# Minibinder mutants against an OmpR family response regulator

Methionine gives this site its character, recurring along a helix of the target, a DNA-binding OmpR family response regulator from Sphingomonadales.

Target sequence: MTFATSPARRSILIVEDEAMIAMMLEEFLETLGHQVRGVAATLTEARDRVRDGGFDLAILDCHLDGEEVWPIAEMLDRADIPFILSSGGAMDEVPAPFAGRPMLAKPYTIGTISDILAASGEK

Starting binder: SSEEAKRDLEKLKKKLRKLMRKNPTAKEVGDFYEEKAEQLIKKHVKDPKKRKRKIRLLKLFIRHFKKKTKGKPFDKEEVVLLFVEFVEVLIM

Predicted starting complex, target first:
Amino acid sequence: MTFATSPARRSILIVEDEAMIAMMLEEFLETLGHQVRGVAATLTEARDRVRDGGFDLAILDCHLDGEEVWPIAEMLDRADIPFILSSGGAMDEVPAPFAGRPMLAKPYTIGTISDILAASGEK
Amino acid sequence: SSEEAKRDLEKLKKKLRKLMRKNPTAKEVGDFYEEKAEQLIKKHVKDPKKRKRKIRLLKLFIRHFKKKTKGKPFDKEEVVLLFVEFVEVLIM
Repeated sequence: MTFATSPARRSILIVEDEAMIAMMLEEFLETLGHQVRGVAATLTEARDRVRDGGFDLAILDCHLDGEEVWPIAEMLDRADIPFILSSGGAMDEVPAPFAGRPMLAKPYTIGTISDILAASGEK
Repeated sequence: SSEEAKRDLEKLKKKLRKLMRKNPTAKEVGDFYEEKAEQLIKKHVKDPKKRKRKIRLLKLFIRHFKKKTKGKPFDKEEVVLLFVEFVEVLIM
């Protein structure tokens, strides 16, 4: 292994249906030196993006346009791709299989995003 | 500087709140914000490539705001806080 590997640089899929929120998150991630592989605003788009691959971390909004994001989480688990859940502060609707996953609470800050990405890099 | 950026953001917040007291349209809010936020990006983002990209992102963000609020009322304080937060991220 060499120092050429950078654990702080990720290729990230964002699954978020609020365009303005997704744009804000994208800018935070790029400011931190990460790459945003794409943004999926619907369950269908998210499925397509996961099947296409090309990213090594996903951030999943728990509330996706009135649909449940958990099928996407299951796909990511099967693909052995780590993910972070994003929430407006409530965890009471997170299914038990995913209750222990990293959670990014809104509103975002560059510090909270940086911290959760650093902690999530081990998985 | 970080302190100067903080002061500029507080000024923007106050100006947006003052505008909101006049019951502006979404277009008037978006146009005002675009002008002021673009000035802040030009002031605080030194790299010409990053500056150009961030101005493009600002315009897209405002387009989404106008589309989301087309023909609908909007929460004035929620918009003020969102707008200030977005430009803060852009000039970081």

Target Met20, Met23 and Met24 form a flexible, oily patch between acidic Glu18 and Glu27. The 92-residue binder, our first incumbent, covers it with helices 3 and 4. Every structure and binding effect here is a computed estimate, and none has been measured.

## 1. Leu60→Phe

Leu60→Phe, in helix 3, gives a poorer predicted binder. The incumbent's leucine rests on target Met23. A rigid ring may fit less easily there, but the mutant cannot be placed reliably enough to tell.

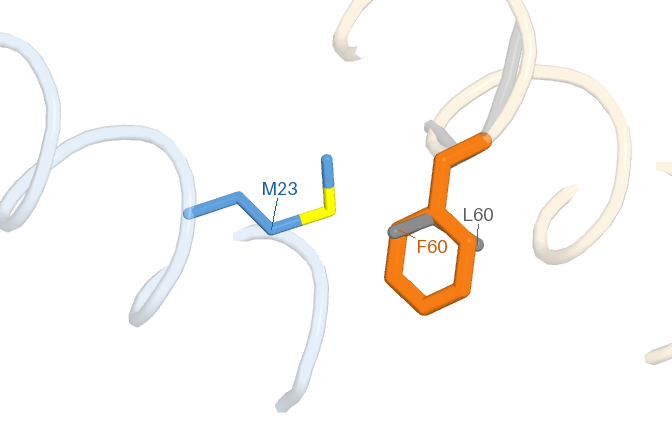
Leu60→Phe overlaid on the incumbent's pose beside target Met23, with the old side chain gray, the new orange and target residues blue. Dashes in these pictures mark polar contacts in a single prediction; the description keeps to bonds found in a majority of the models.

## 2. Phe61→Pro and Phe86→Tyr

Together, Phe61→Pro and Phe86→Tyr are predicted to be severely damaging. From helices 3 and 4, the original rings cover the target's methionine patch, and the mutant has no dependable docking. Proline probably disrupts helix 3, though the pair does not isolate it.

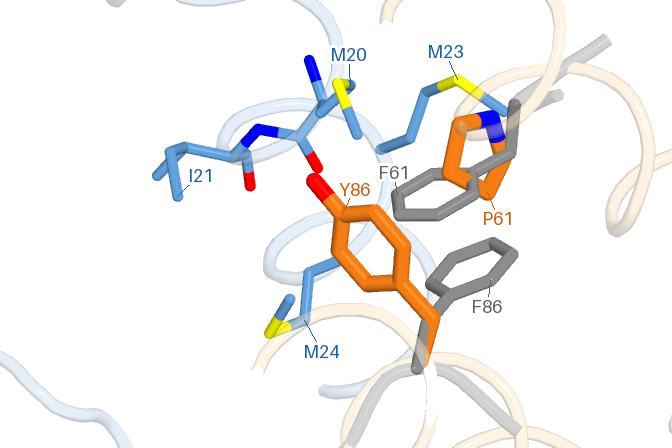
Phe61→Pro and Phe86→Tyr on the incumbent's pose, with target Met20, Met23 and Met24.

## 3. Leu60→Tyr and Leu90→Asn

With Leu60→Tyr and Leu90→Asn, the design is predicted to bind far worse. The leucines lie against target Met23 and Glu27 respectively, while their replacements' contacts are uncertain. Added bulk on helix 3 or a weak helix former in helix 4 could be responsible.

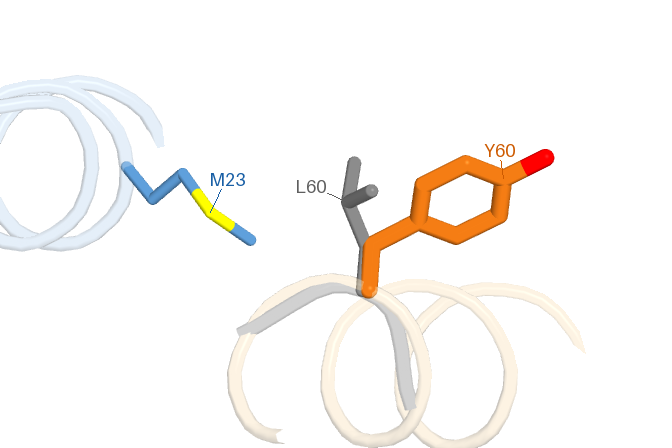
Leu60→Tyr on the incumbent's pose, beside target Met23.

## 4. Pro48→Lys and Val89→Pro

Combining Pro48→Lys with Val89→Pro is predicted to be strongly deleterious. Binder Pro48, in helix 3, has no lasting target contact, whereas Val89 meets target Glu27 and Phe28. No convincing complex emerges, plausibly because proline, lacking a backbone amide hydrogen, distorts the end of helix 4.

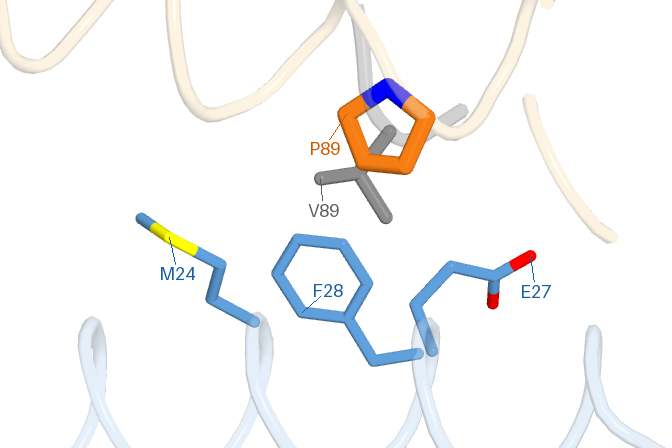
Val89→Pro on the incumbent's pose, near target Met24, Glu27 and Phe28.

## 5. Thr69→Tyr and Glu78→Tyr

Thr69→Tyr with Glu78→Tyr yields a far better predicted binder, which becomes the incumbent. Position 69, in helix 3, makes no steady target contact before or after. On helix 4, Tyr78 reaches target loop residues Lys106 and Pro107, which the glutamate leaves unengaged. An aromatic face suits proline's ring and lysine's hydrocarbon stem, making this a likely contributor. Elsewhere, binder Val89 and Met92 gain target Thr31, while some methionine packing and a salt bridge to target Glu30 disappear.

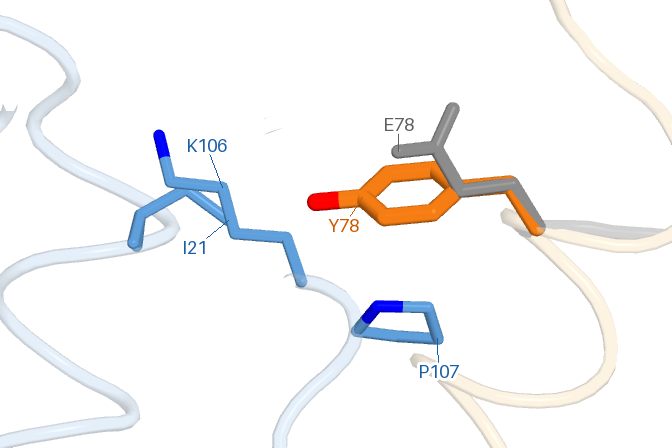
Glu78→Tyr with target Ile21, Lys106 and Pro107, the old binder overlaid on the new pose.

## 6. Arg53→Met and Tyr69→Asp

The mutant carrying Arg53→Met and Tyr69→Asp is predicted to bind much worse. Binder Arg53, in helix 3, forms a salt bridge with target Glu27, and neither new residue holds a target contact. The lost charge pair may matter, as may aspartate's low helix propensity.

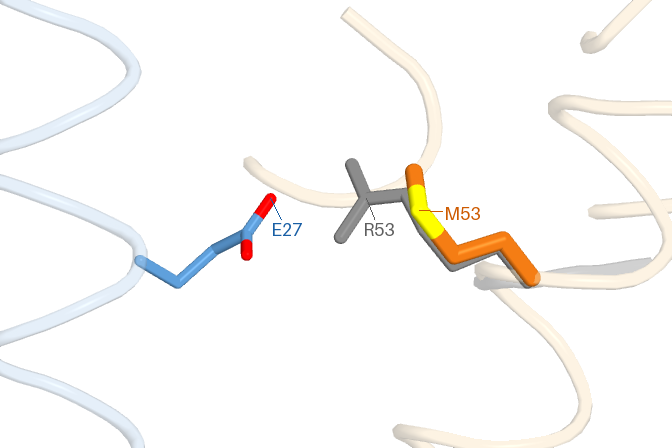
Arg53→Met beside target Glu27.

## 7. Val89→Tyr and Leu90→Arg

Val89→Tyr plus Leu90→Arg is predicted to be highly damaging. The incumbent's Val89 nestles among target Glu27, Phe28, Thr31 and Ile110, with Leu90 also against Glu27. The mutant's placement is unresolved, but these larger side chains may crowd the end of helix 4.

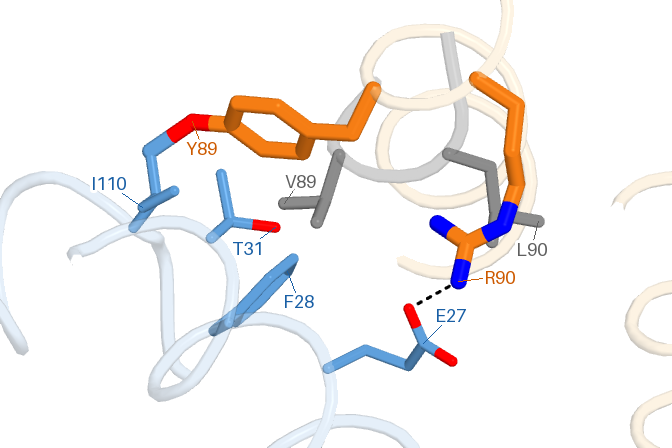
Val89→Tyr and Leu90→Arg with target Glu27, Phe28, Thr31 and Ile110.

## 8. Leu60→Asn

Leu60→Asn is predicted to be neutral, and the incumbent keeps leucine. Asparagine still touches target Met23, suggesting that this position need not be hydrophobic. Meanwhile binder Glu85 gains packing on target Met24, and Lys68 loses packing on target Glu18.

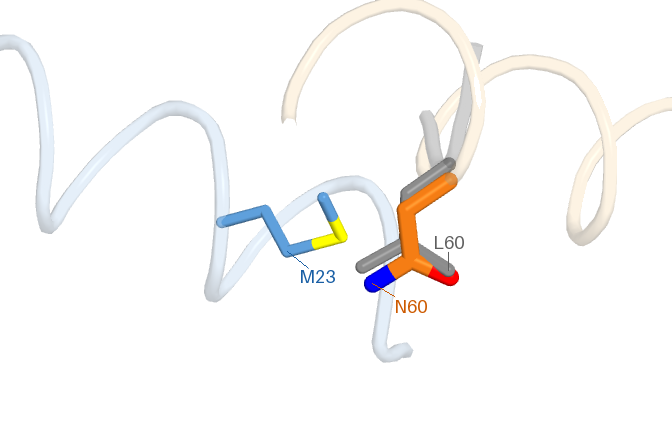
Leu60→Asn beside target Met23.

## 9. Phe65→Val and Met92→Leu

A much poorer predicted binder results from Phe65→Val and Met92→Leu. On helix 3, valine retains the ring's contact with target Met20 but offers less surface. At the binder's tail, leucine keeps target Thr31 and loses Ile110, while binder Tyr78 slips off target Lys106. Shorter reach at either edited position could explain the decline.

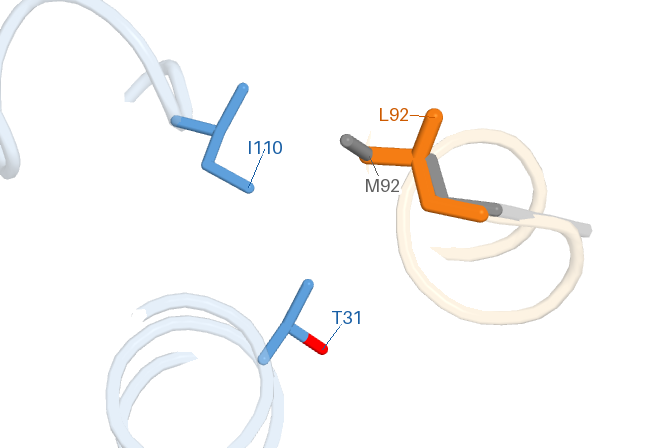
Met92→Leu with target Thr31 and Ile110.

## 10. Leu82→Met

Leu82→Met, in helix 4, is predicted to be beneficial and is carried forward. Both side chains contact target Met20 and Met24, but unbranched methionine may let the surfaces settle together differently. Binder Phe61 gains target Met24, and Glu85 gains target Phe28 and a hydrogen bond to the Ile110 backbone. In exchange, binder Val89 releases target Glu27, and Met92 releases target Thr31.

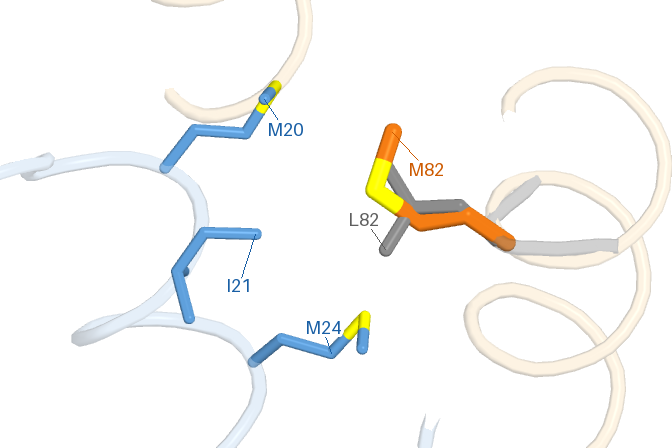
Leu82→Met with target Met20, Ile21 and Met24.

## 11. Glu85→Ala and Phe86→Tyr

The helix 4 edits Glu85→Ala and Phe86→Tyr are predicted to be advantageous, and both join the incumbent. Ala85 keeps target Thr109 but gives up Phe28 and the backbone hydrogen bond. Tyr86 keeps target Met24 and loses Glu27. Binder Val89 trades target Ile110 for Glu27, and Met92 recovers target Thr31. These contacts do not readily explain the gain, though alanine's preference for helices may help.

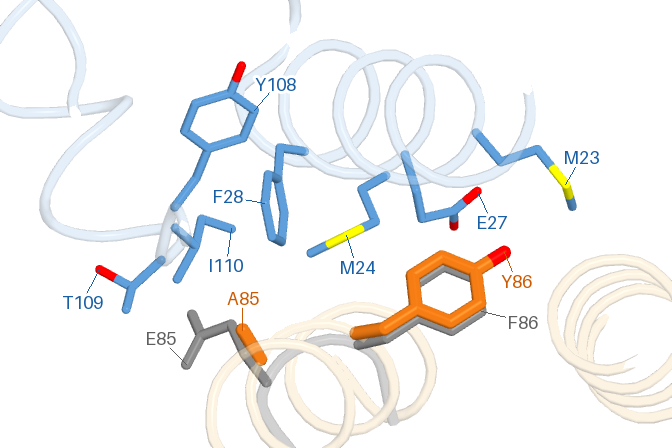
Glu85→Ala and Phe86→Tyr amid target residues including Met24, Phe28, Thr109 and Ile110.

## 12. Leu60→Tyr and Phe61→Ile

Leu60→Tyr and Phe61→Ile make a poorer predicted binder. Position 60 still meets target Met23, and position 61 still spans the methionine patch. Helix 4 picks up contacts, but binder His64 loses target Ala19 and Ala85 loses target Thr109. The altered shapes perhaps shift how the helices sit.

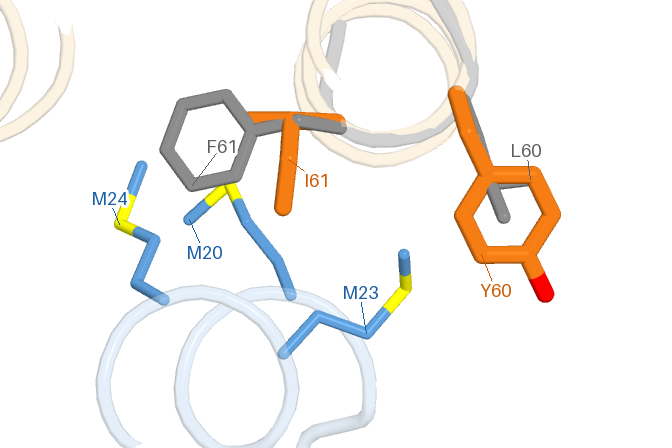
Leu60→Tyr and Phe61→Ile with target Met20, Met23 and Met24.

## 13. His64→Phe and Lys68→Leu

On helix 3, His64→Phe with Lys68→Leu is predicted to be deleterious. Phe64 keeps target Ala19 and Met20 and adds Met23. Leu68, however, only grazes target Glu18 and Met20, where lysine packs against both and pairs with the glutamate's charge. Losing that salt bridge probably outweighs the added packing.

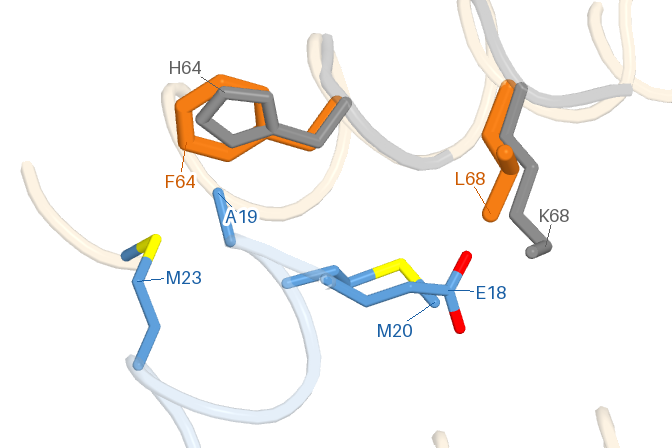
His64→Phe and Lys68→Leu with target Glu18, Ala19, Met20 and Met23.

## 14. Lys54→Tyr and Phe61→Tyr

After Lys54→Tyr and Phe61→Tyr, both in helix 3, the design is predicted to bind far worse. Tyr54 merely brushes target Glu27, the lysine's salt bridge partner. Tyr61 stays on the methionine patch but brings a hydroxyl to a nonpolar surface. Either could be costly, and binder Met92 also loses target Thr31 and Ile110.

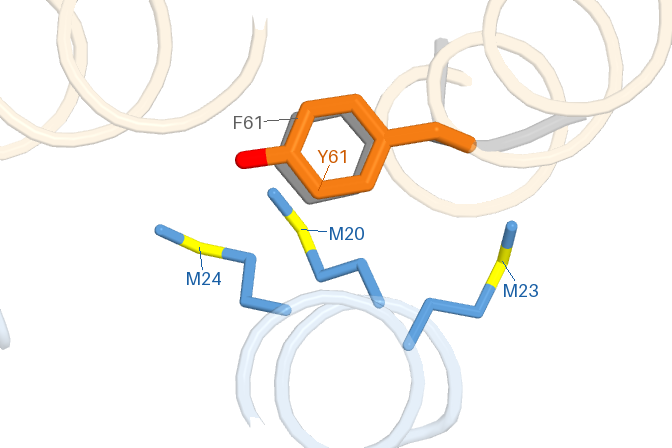
Phe61→Tyr with target Met20, Met23 and Met24.

## 15. Tyr86→Val and Val89→Glu

Tyr86→Val and Val89→Glu are predicted to be very damaging together. The incumbent's Tyr86 covers target Met24, and Val89 touches target Glu27, Phe28 and Thr31. With no trustworthy complex for the mutant, reduced cover and repulsion from Glu27 remain plausible guesses.

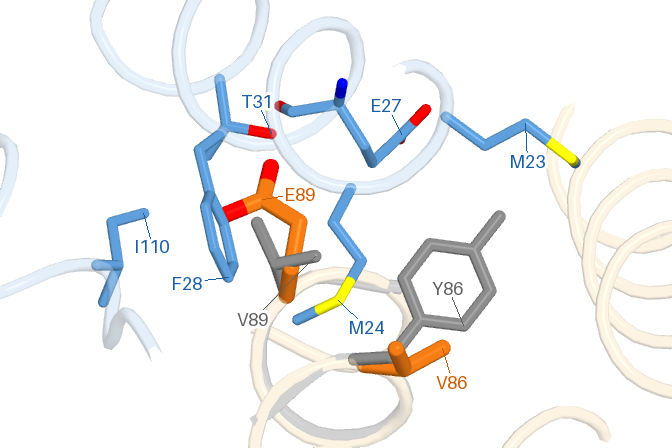
Tyr86→Val and Val89→Glu on the incumbent's pose, near target Met24, Glu27, Phe28 and Thr31.

## 16. Tyr78→Ala

The Tyr78→Ala mutant is predicted to bind worse, so tyrosine stays. Alanine falls short of target Lys106 and Pro107, and binder Leu81 and Ala85 lose target Pro107 and Thr109 respectively. This single edit supports the inference that the ring anchors helix 4 to the target's loop.

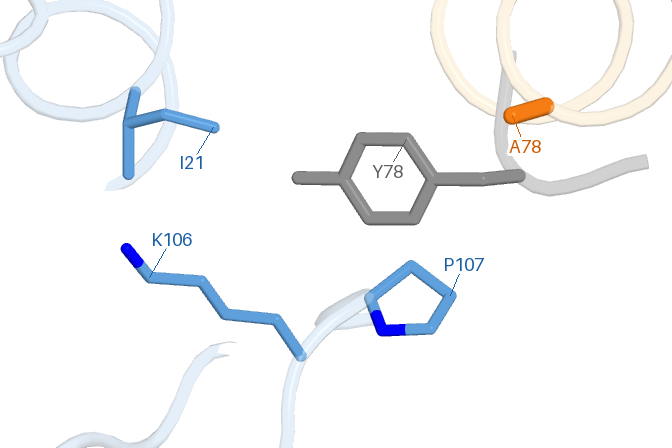
Tyr78→Ala with target Ile21, Lys106 and Pro107.

## The final incumbent

Mutant 11 is the best overall and a far better predicted binder than the start. It carries Thr69→Tyr, Glu78→Tyr, Leu82→Met, Glu85→Ala and Phe86→Tyr.

Final sequence: SSEEAKRDLEKLKKKLRKLMRKNPTAKEVGDFYEEKAEQLIKKHVKDPKKRKRKIRLLKLFIRHFKKKYKGKPFDKEYVVLMFVAYVEVLIM

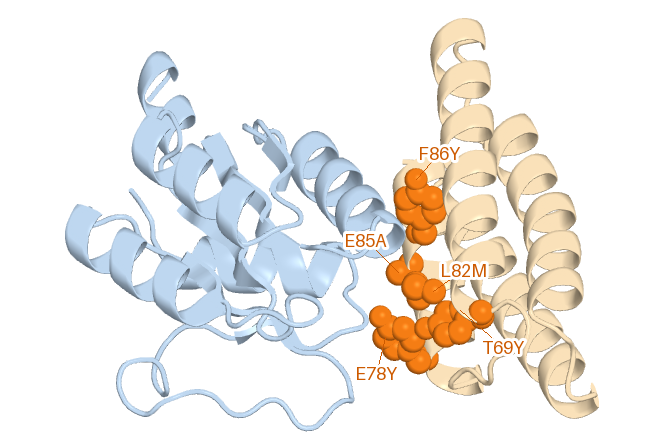
The final complex, with the target pale blue, the binder pale orange and side chains differing from the start as orange spheres.

## What this target wants

The predictions favor broad, mostly nonpolar cover over target Met20, Met23 and Met24, supplied by binder Leu57, Phe61, His64, Phe65, Tyr86 and a flexible Met82. They also favor reaching the target's loop, with an aromatic ring at binder position 78 against Lys106 and Pro107. Single edits support the choices at 78 and 82.

Paired edits suggest, less firmly, keeping positive charges at binder positions 53, 54 and 68, near target Glu27 and Glu18. They also point to a small Ala85 alongside Tyr86, compact nonpolar residues at 89 and 90, and a Met92 long enough to reach target Ile110.

Binder position 60 tolerates leucine or asparagine, but every mutant with a ring there is predicted to bind worse. The predictions also discourage proline within the contacting helices, bulk or negative charge at 89, and trading the flanking salt bridges for uncharged side chains.